Side-chain swaps in an antibody Fv against a phage tail assembly chaperone

The target was the phage tail assembly chaperone protein (E, or 41 or 14) from Selenomonas, possibly a single domain of it.

Target sequence: MNVADEPKVDGENTIKLSNPINGRPSIVFDFSKIKGATLLMCEKKAKEVDNTIVVPQLSMVYQAHVAAAAAGMRYDDIINLSGPDFMAVTTRVSRFLNNAG

Starting Fv, with heavy (HC) and light (LC) chains each numbered sequentially: VH: QVQLVQSGAEVKKPGASVKVSCKAFGYTFTDYIMHWVRQAPGQGLEWVGWIDADNGKTKYAQKFQGRVTMTRDTSISTAYMELSRLRSDDTAVYYCARLSPLSNRSGFTVWGQGTMVTVSS VL: DIQMTQSPSSVSASVGDRVTIACRASQDISGYLNWYQQRPGKAPQLLIYADDTLRSGVPSRFSGSGSGTDFTLTINSLQPEDFATYYCQQNYNNPFTFGGGTKLEIK

Here is the predicted structure of the unmutated complex.
């Protein structure tokens, strides 16, 4: 195993946390792997949490499920972030959902 | 290239303290958390704790709470682990290690070469 | 704390053999299971992360499988350089914890 060059942290797809999670100072998102099926599954899961959701892409519950999928993390990890970190994460997801990128 | 270089082997008596250093090269030291893991001779790996190189915040495994102190000096990109009130079962190789930035789920991809600490009467 | 139970503690095998190593977690850690190889006198080296993702540069004869609490490392067609000790490890919650290790020895 080699000690190789590490890629730079990409600010657009990485959210620096005010409080580390699982020993990490940031969360890395890979939105390129989010397909329609993923979004539909996130909608199902979000409605299990909040059955009053009408426009999923505006719901922080839905945004948190999409964040978990894009980060490869558990939903509980996302919702247990600090308030500011949670807002940073869900804001980034909202940009993806509204602009496809 | 990314690498972690640790201080040399130490021989200590019970009751003493040891301070192991870990100097980081090839990456922005303050962007990462430094972890410490130890391995007693012929035994498995045991996580000691971590330090956030940016703000100095620490988390220690419960068994080391009260005996371990982790610090860092950002001007020389160096992390330190000090273990006090040493006993013979603290004899181990002590590693510093860093998680990969490529995945939120990745493990330790960068390890120091290890520092042997021997505690004997 | 999440306990990691690894079996067997040692395996004797020949070059060309297929070996499986099991790891069980005391709670669901899906997505956060890592496998390391450690050669004598060296630091551990990450082989597999996120249950089944092979680290870049690791030979394809290594594979990880499992989910929930039960995980397996498989080594197909053993090579001389594969005789080492293997550890599983969870990084879901602090304290990060390791299995007790499996020593793979030449028969």

All structures and effects on binding were computed from models of the complex, and none was measured.

The first variant carried HC L99Q, in CDR-H3, where leucine had rested against target G23 and R24. Predicted binding was weaker than for the starting design, which remained the template. The complex could not be modelled reliably, but a polar amide may have been a poor substitute for nonpolar packing.

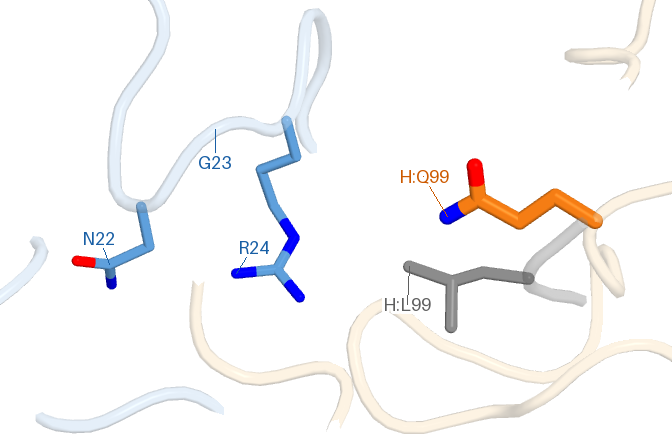
HC L99Q beside target N22, G23 and R24, with the old side chain gray, the new one orange and target residues blue. Dashes in these pictures mark polar contacts in a single prediction; some don't hold up in repeat predictions, and the text doesn't count them.

HC W50V shrank a CDR-H2 tryptophan that lay against target P20. This variant ranked far lower and had no dependable pose. Aromatic rings pack well on proline, and valine was probably too short to do the same.

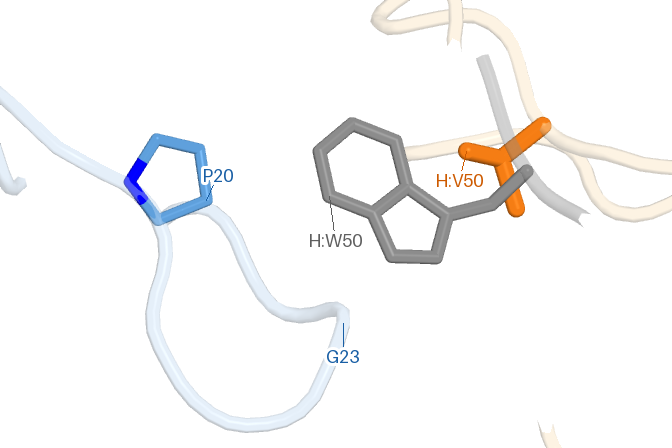
HC W50V with target P20 and G23.

Next, HC I33Y, HC R105Y and LC I29S came together. HC I33, in CDR-H1, had covered target P20, R24 and P25, HC R105 had hydrogen-bonded to the backbone of target G72, and LC I29 had grazed target R74. Predicted binding was greatly reduced. The placement was uncertain, and no single swap could be blamed.

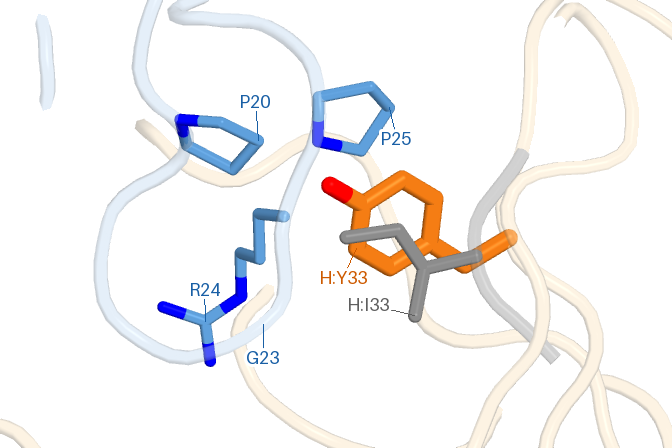
HC I33Y near target P20, G23, R24 and P25.

LC Y32Q replaced a CDR-L1 tyrosine hydrogen-bonded to target D77. It underperformed in silico. Glutamine only brushed target N22, although LC S30 gained packing and a hydrogen bond with target R74. These apparently did not make up for the tyrosine's bulk or reach.

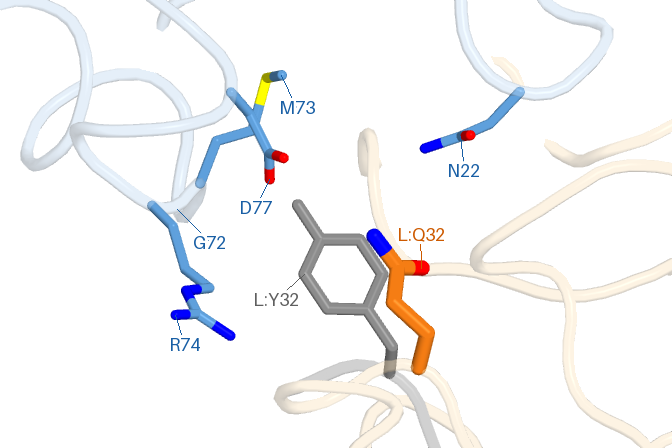
LC Y32Q among target N22, R74 and D77.

LC D28Q, also in CDR-L1, neutralized an aspartate that formed a salt bridge with target R74. Predicted binding was stronger, and this variant became the template. The glutamine held no lasting contact, and LC Y32 lost its bond to target D77. However, HC W50 now packed against target G23, HC K57 hydrogen-bonded to target N19, and LC N91 made a backbone hydrogen bond with target N22. Releasing the salt bridge may have let the Fv settle against that target loop.

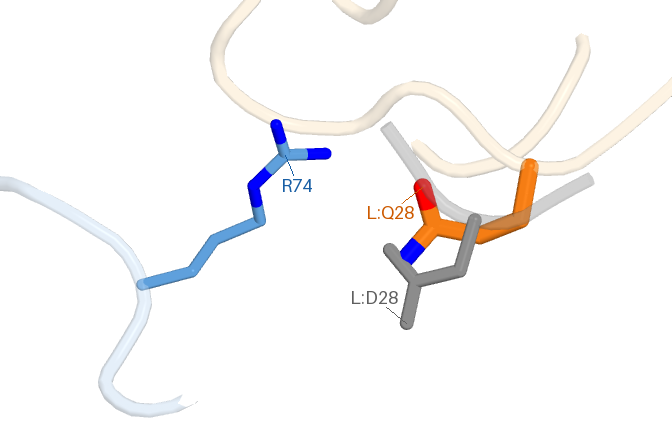
LC D28Q and target R74.

HC I33F was combined with HC S100D and HC S106K. The isoleucine had contacted target P20 and G23 through P25, while in CDR-H3, HC S100 had skimmed target R24 and HC S106 had made a backbone hydrogen bond with it. The set was predicted to be strongly deleterious. No trustworthy complex emerged, leaving both crowding and the new charges as possible causes.

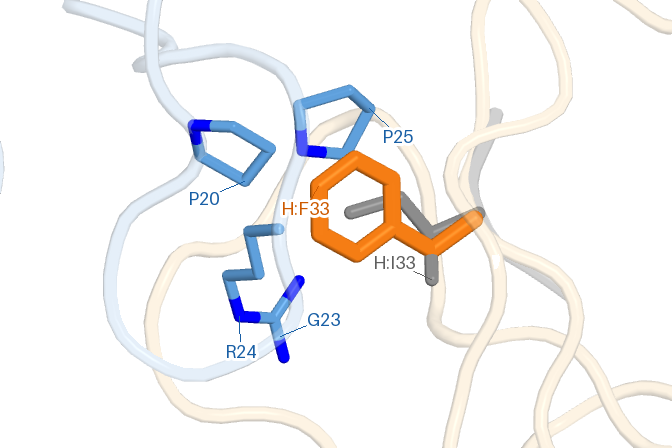
HC I33F overlaid on the template's pose, with target P20, G23, R24 and P25.

HC N104S shortened a CDR-H3 asparagine that had nestled against target I27 and M73, hydrogen-bonded to the backbones of target V28 and A71, and made a backbone hydrogen bond with target R24. Predicted binding was much weaker. The pose was unresolved, but serine was probably too short to bridge target V28 and A71.

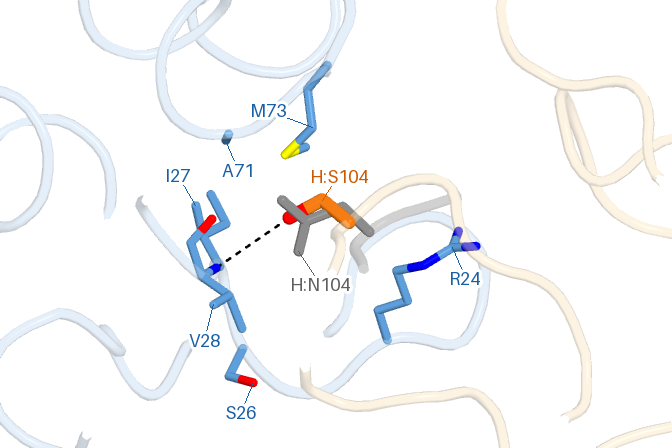
HC N104S amid target R24, I27, V28, A71 and M73.

HC N104Q lengthened that same bridging side chain by one carbon. It ranked far below the template. Glutamine kept the contacts with target R24 and M73 and bonded to the backbone of target S26, but lost target I27, V28 and A71. The site therefore seemed to need an amide at just the right distance.

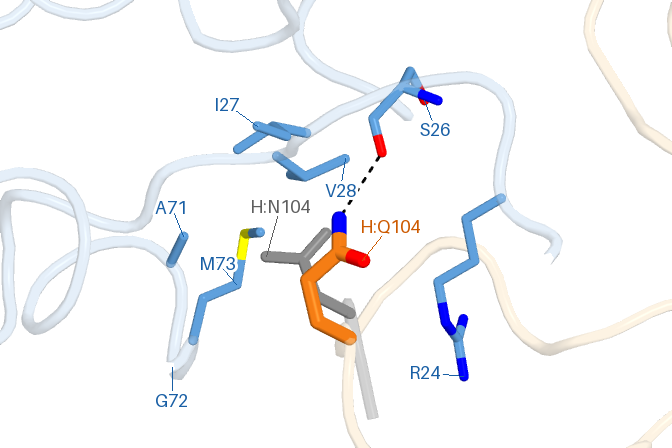
HC N104Q with target S26, I27, V28, A71 and M73.

Another variant joined HC D52I, HC S100N and HC N104M. The first two positions had lightly touched target P20 and R24, respectively, and the third had bridged target V28 and A71. Predicted binding fell sharply, with no reliable structure. Methionine's inability to reproduce the amide's hydrogen bonds plausibly contributed.

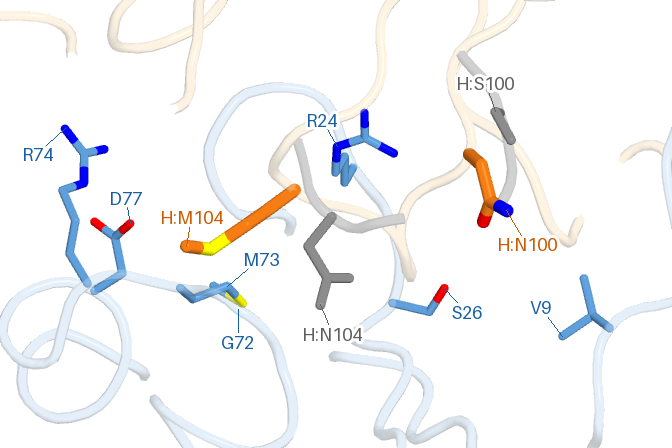
HC N104M and HC S100N overlaid on the template's pose, near target R24, S26 and M73.

HC I33L, HC D54E and LC N94L followed. HC I33 had sat against target P20 and G23 through P25, HC D54 in CDR-H2 had paired with target K16, and LC N94 in CDR-L3 had grazed target N22 and G23. The variant outperformed the template in silico, and all three swaps were carried forward. HC L33 kept the same partners, HC E54 kept the salt bridge, and LC L94 packed against target N22, though HC W50 lost target G23. Conserving the chemistry while adding packing may have helped, but the swaps were not tested separately.

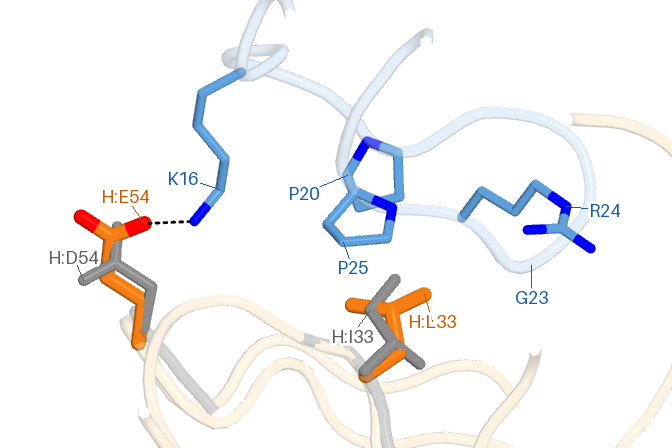
HC I33L and HC D54E with target K16, P20, G23, R24 and P25.

HC L33Y, HC V110Y and LC Y92G altered the leucine over the target's P20 loop, a valine at the fringe of target A4 and E6, and a tyrosine lying against target R74. Together they were predicted to be highly deleterious. The model settled on no clear arrangement; crowding at HC 33 or loss of the LC ring could have been responsible.

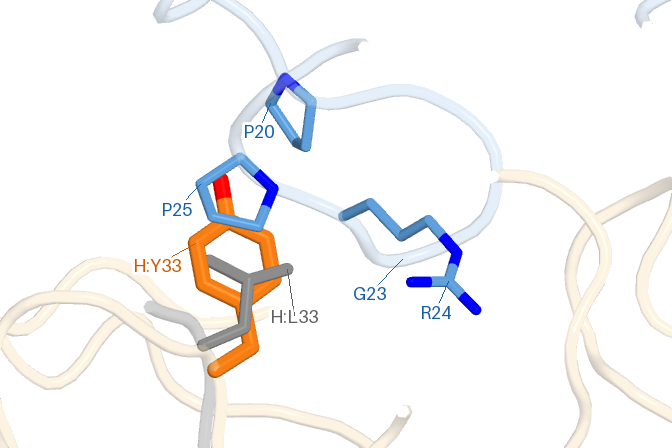
HC L33Y beside target P20, G23, R24 and P25.

HC D31S, HC S103T and LC F96P were tried together. HC D31 had brushed target K16 and P25, HC S103 had a backbone hydrogen bond with target R24, and LC F96 had pressed against target N22. Predicted binding was reduced. HC S31 still grazed target P25 and HC T103 kept its bond, but LC P96 made no stable contact, making the missing aromatic ring a reasonable suspect.

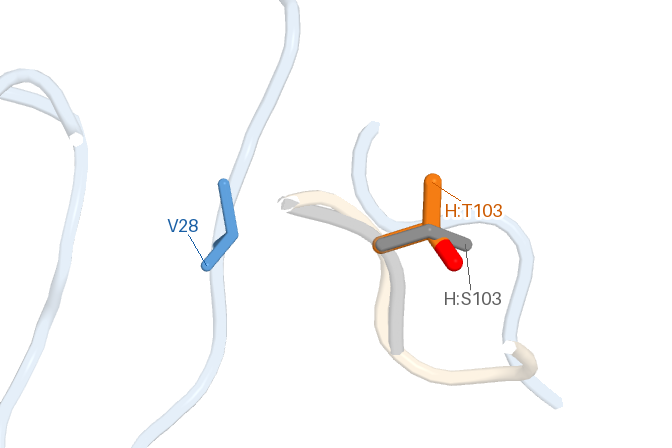
HC S103T and target V28.

HC K57T removed the CDR-H2 lysine hydrogen-bonded to target N19. Predicted binding was essentially unchanged, and the template kept lysine. Threonine did not engage the target, so the bond was probably worth little, as is common when water competes for polar groups.

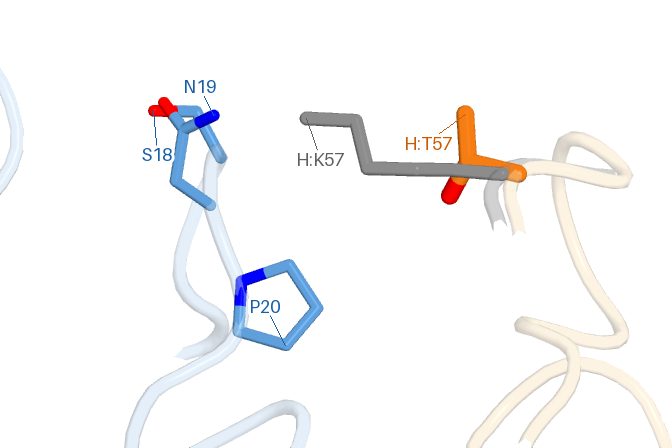
HC K57T near target S18, N19 and P20.

HC S100P, HC S106R and LC R55K changed two serines with backbone hydrogen bonds to target R24 and an arginine just reaching target A4. The variant ranked much lower. HC P100 lost its bond, HC R106 kept its own and also engaged target D5, and LC K55 grazed that aspartate. The pose shifted, and HC N104 lost target I27 and V28. Proline, which lacks a backbone NH, or the bulky arginine may have distorted CDR-H3.

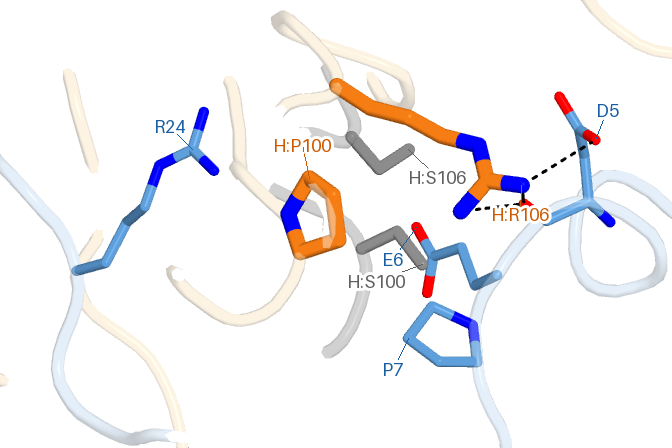
HC S106R and HC S100P with target D5, E6, P7 and R24.

HC N104I was combined with LC N91E and LC N93D. HC N104 had linked target V28 and A71, LC N91 had a backbone bond with target N22, and LC N93 had skimmed target N22 and R74. Predicted binding was far weaker. LC E91 and LC D93 formed salt bridges with target R24 and R74, respectively, but HC I104 scarcely reached target A71 and G72. The new charge pairs apparently could not replace the asparagine's network.

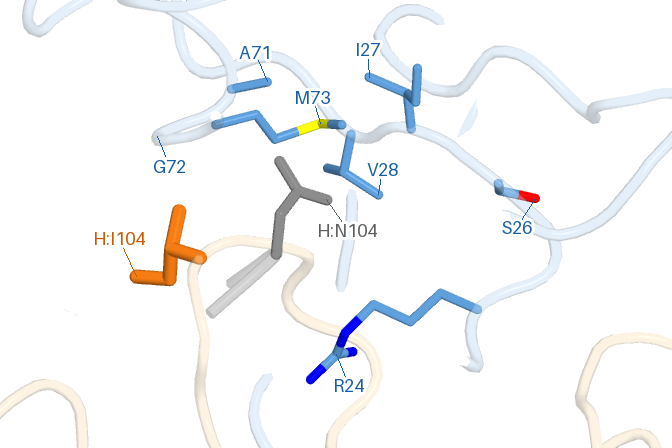
HC N104I among target I27, V28, A71, G72 and M73.

HC L33K, HC N104W and LC Y32K replaced the leucine on the target's P20 loop, the bridging asparagine, and a tyrosine now resting on target R74. This combination underperformed severely in silico and gave no credible pose. Tryptophan may have been too large, and the lysines may have repelled target R24 and R74.

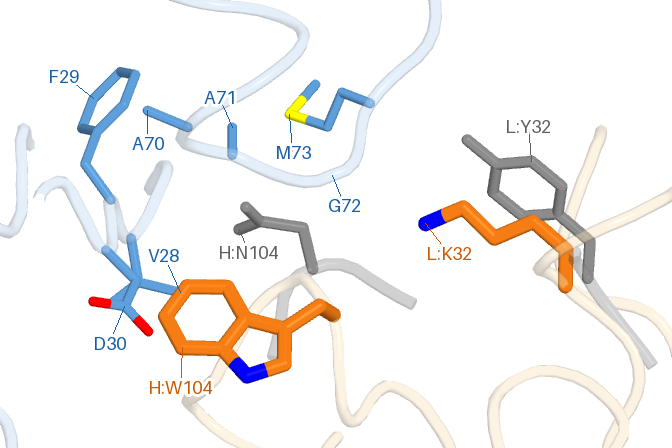
HC N104W and LC Y32K overlaid on the template's pose, near target V28, A71, G72 and M73.

LC Y92N exchanged a CDR-L3 tyrosine that lay against target R74 and made backbone hydrogen bonds with target N22 and R74. It ranked lower. Asparagine kept the bond to target N22 and hydrogen-bonded to target R74 without packing against it, while LC L94 lost its contact. Gains elsewhere, including a salt bridge from HC D52 to target K16, did not compensate, suggesting that the ring's flat surface mattered.

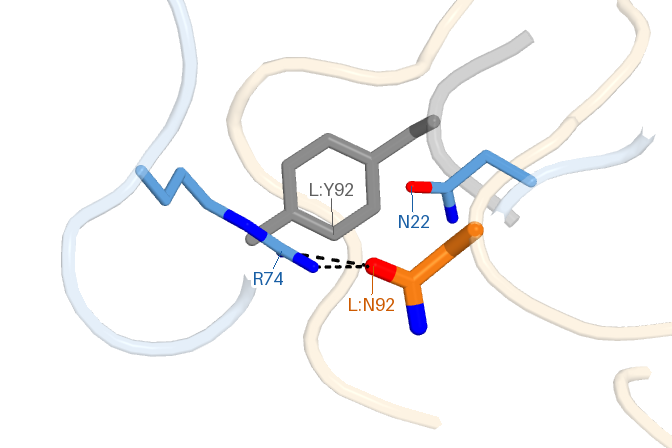
LC Y92N with target N22 and R74.

HC L99T, HC R105Y and LC N93D changed a leucine against target R24, an arginine bonded to the backbone of target G72, and an asparagine grazing target N22 and R74. Predicted binding was greatly reduced. The structure was too uncertain for contacts to explain why.

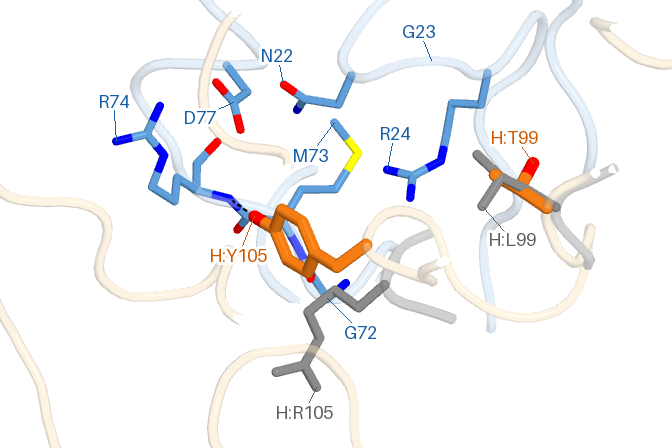
HC R105Y and HC L99T near target G23, R24, G72 and R74.

The best design carried HC I33L, HC D54E, LC D28Q and LC N94L. It ranked far higher than the starting design, and its interface was predicted with confidence.

Final sequence: VH: QVQLVQSGAEVKKPGASVKVSCKAFGYTFTDYLMHWVRQAPGQGLEWVGWIDAENGKTKYAQKFQGRVTMTRDTSISTAYMELSRLRSDDTAVYYCARLSPLSNRSGFTVWGQGTMVTVSS VL: DIQMTQSPSSVSASVGDRVTIACRASQQISGYLNWYQQRPGKAPQLLIYADDTLRSGVPSRFSGSGSGTDFTLTINSLQPEDFATYYCQQNYNLPFTFGGGTKLEIK

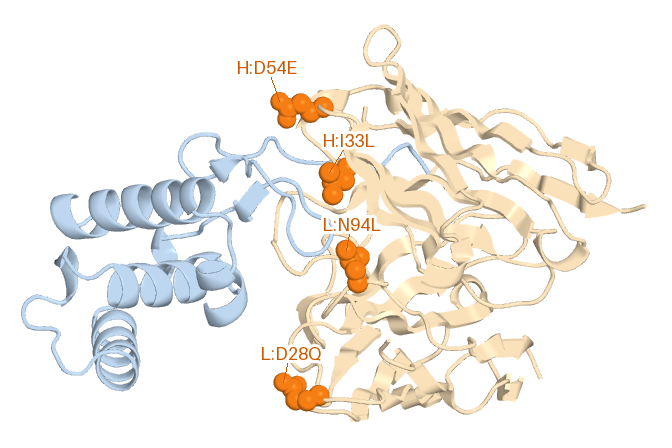
The final complex, with the target pale blue, the binder pale orange and the changed side chains as orange spheres.

The predictions favor a binder that grips the target loop from P20 to P25, with CDR-H3 making backbone hydrogen bonds to target R24. The clearest preference is for asparagine at HC 104, bridging target V28 and A71, where even serine and glutamine fared far worse. Single swaps also support tryptophan at HC 50 against target P20, leucine at HC 99 against target R24, tyrosines at LC 32 and LC 92 against target R74, and neutral glutamine over aspartate at LC 28.

Less directly, grouped swaps favor leucine at HC 33 and LC 94, phenylalanine at LC 96, and an acid at HC 54 facing target K16. They caution against aromatic residues or lysine at HC 33, and against disturbing HC S100, HC R105 and HC S106. Overall, the predictions favor keeping close packing and backbone hydrogen bonds over trading them for extra salt bridges.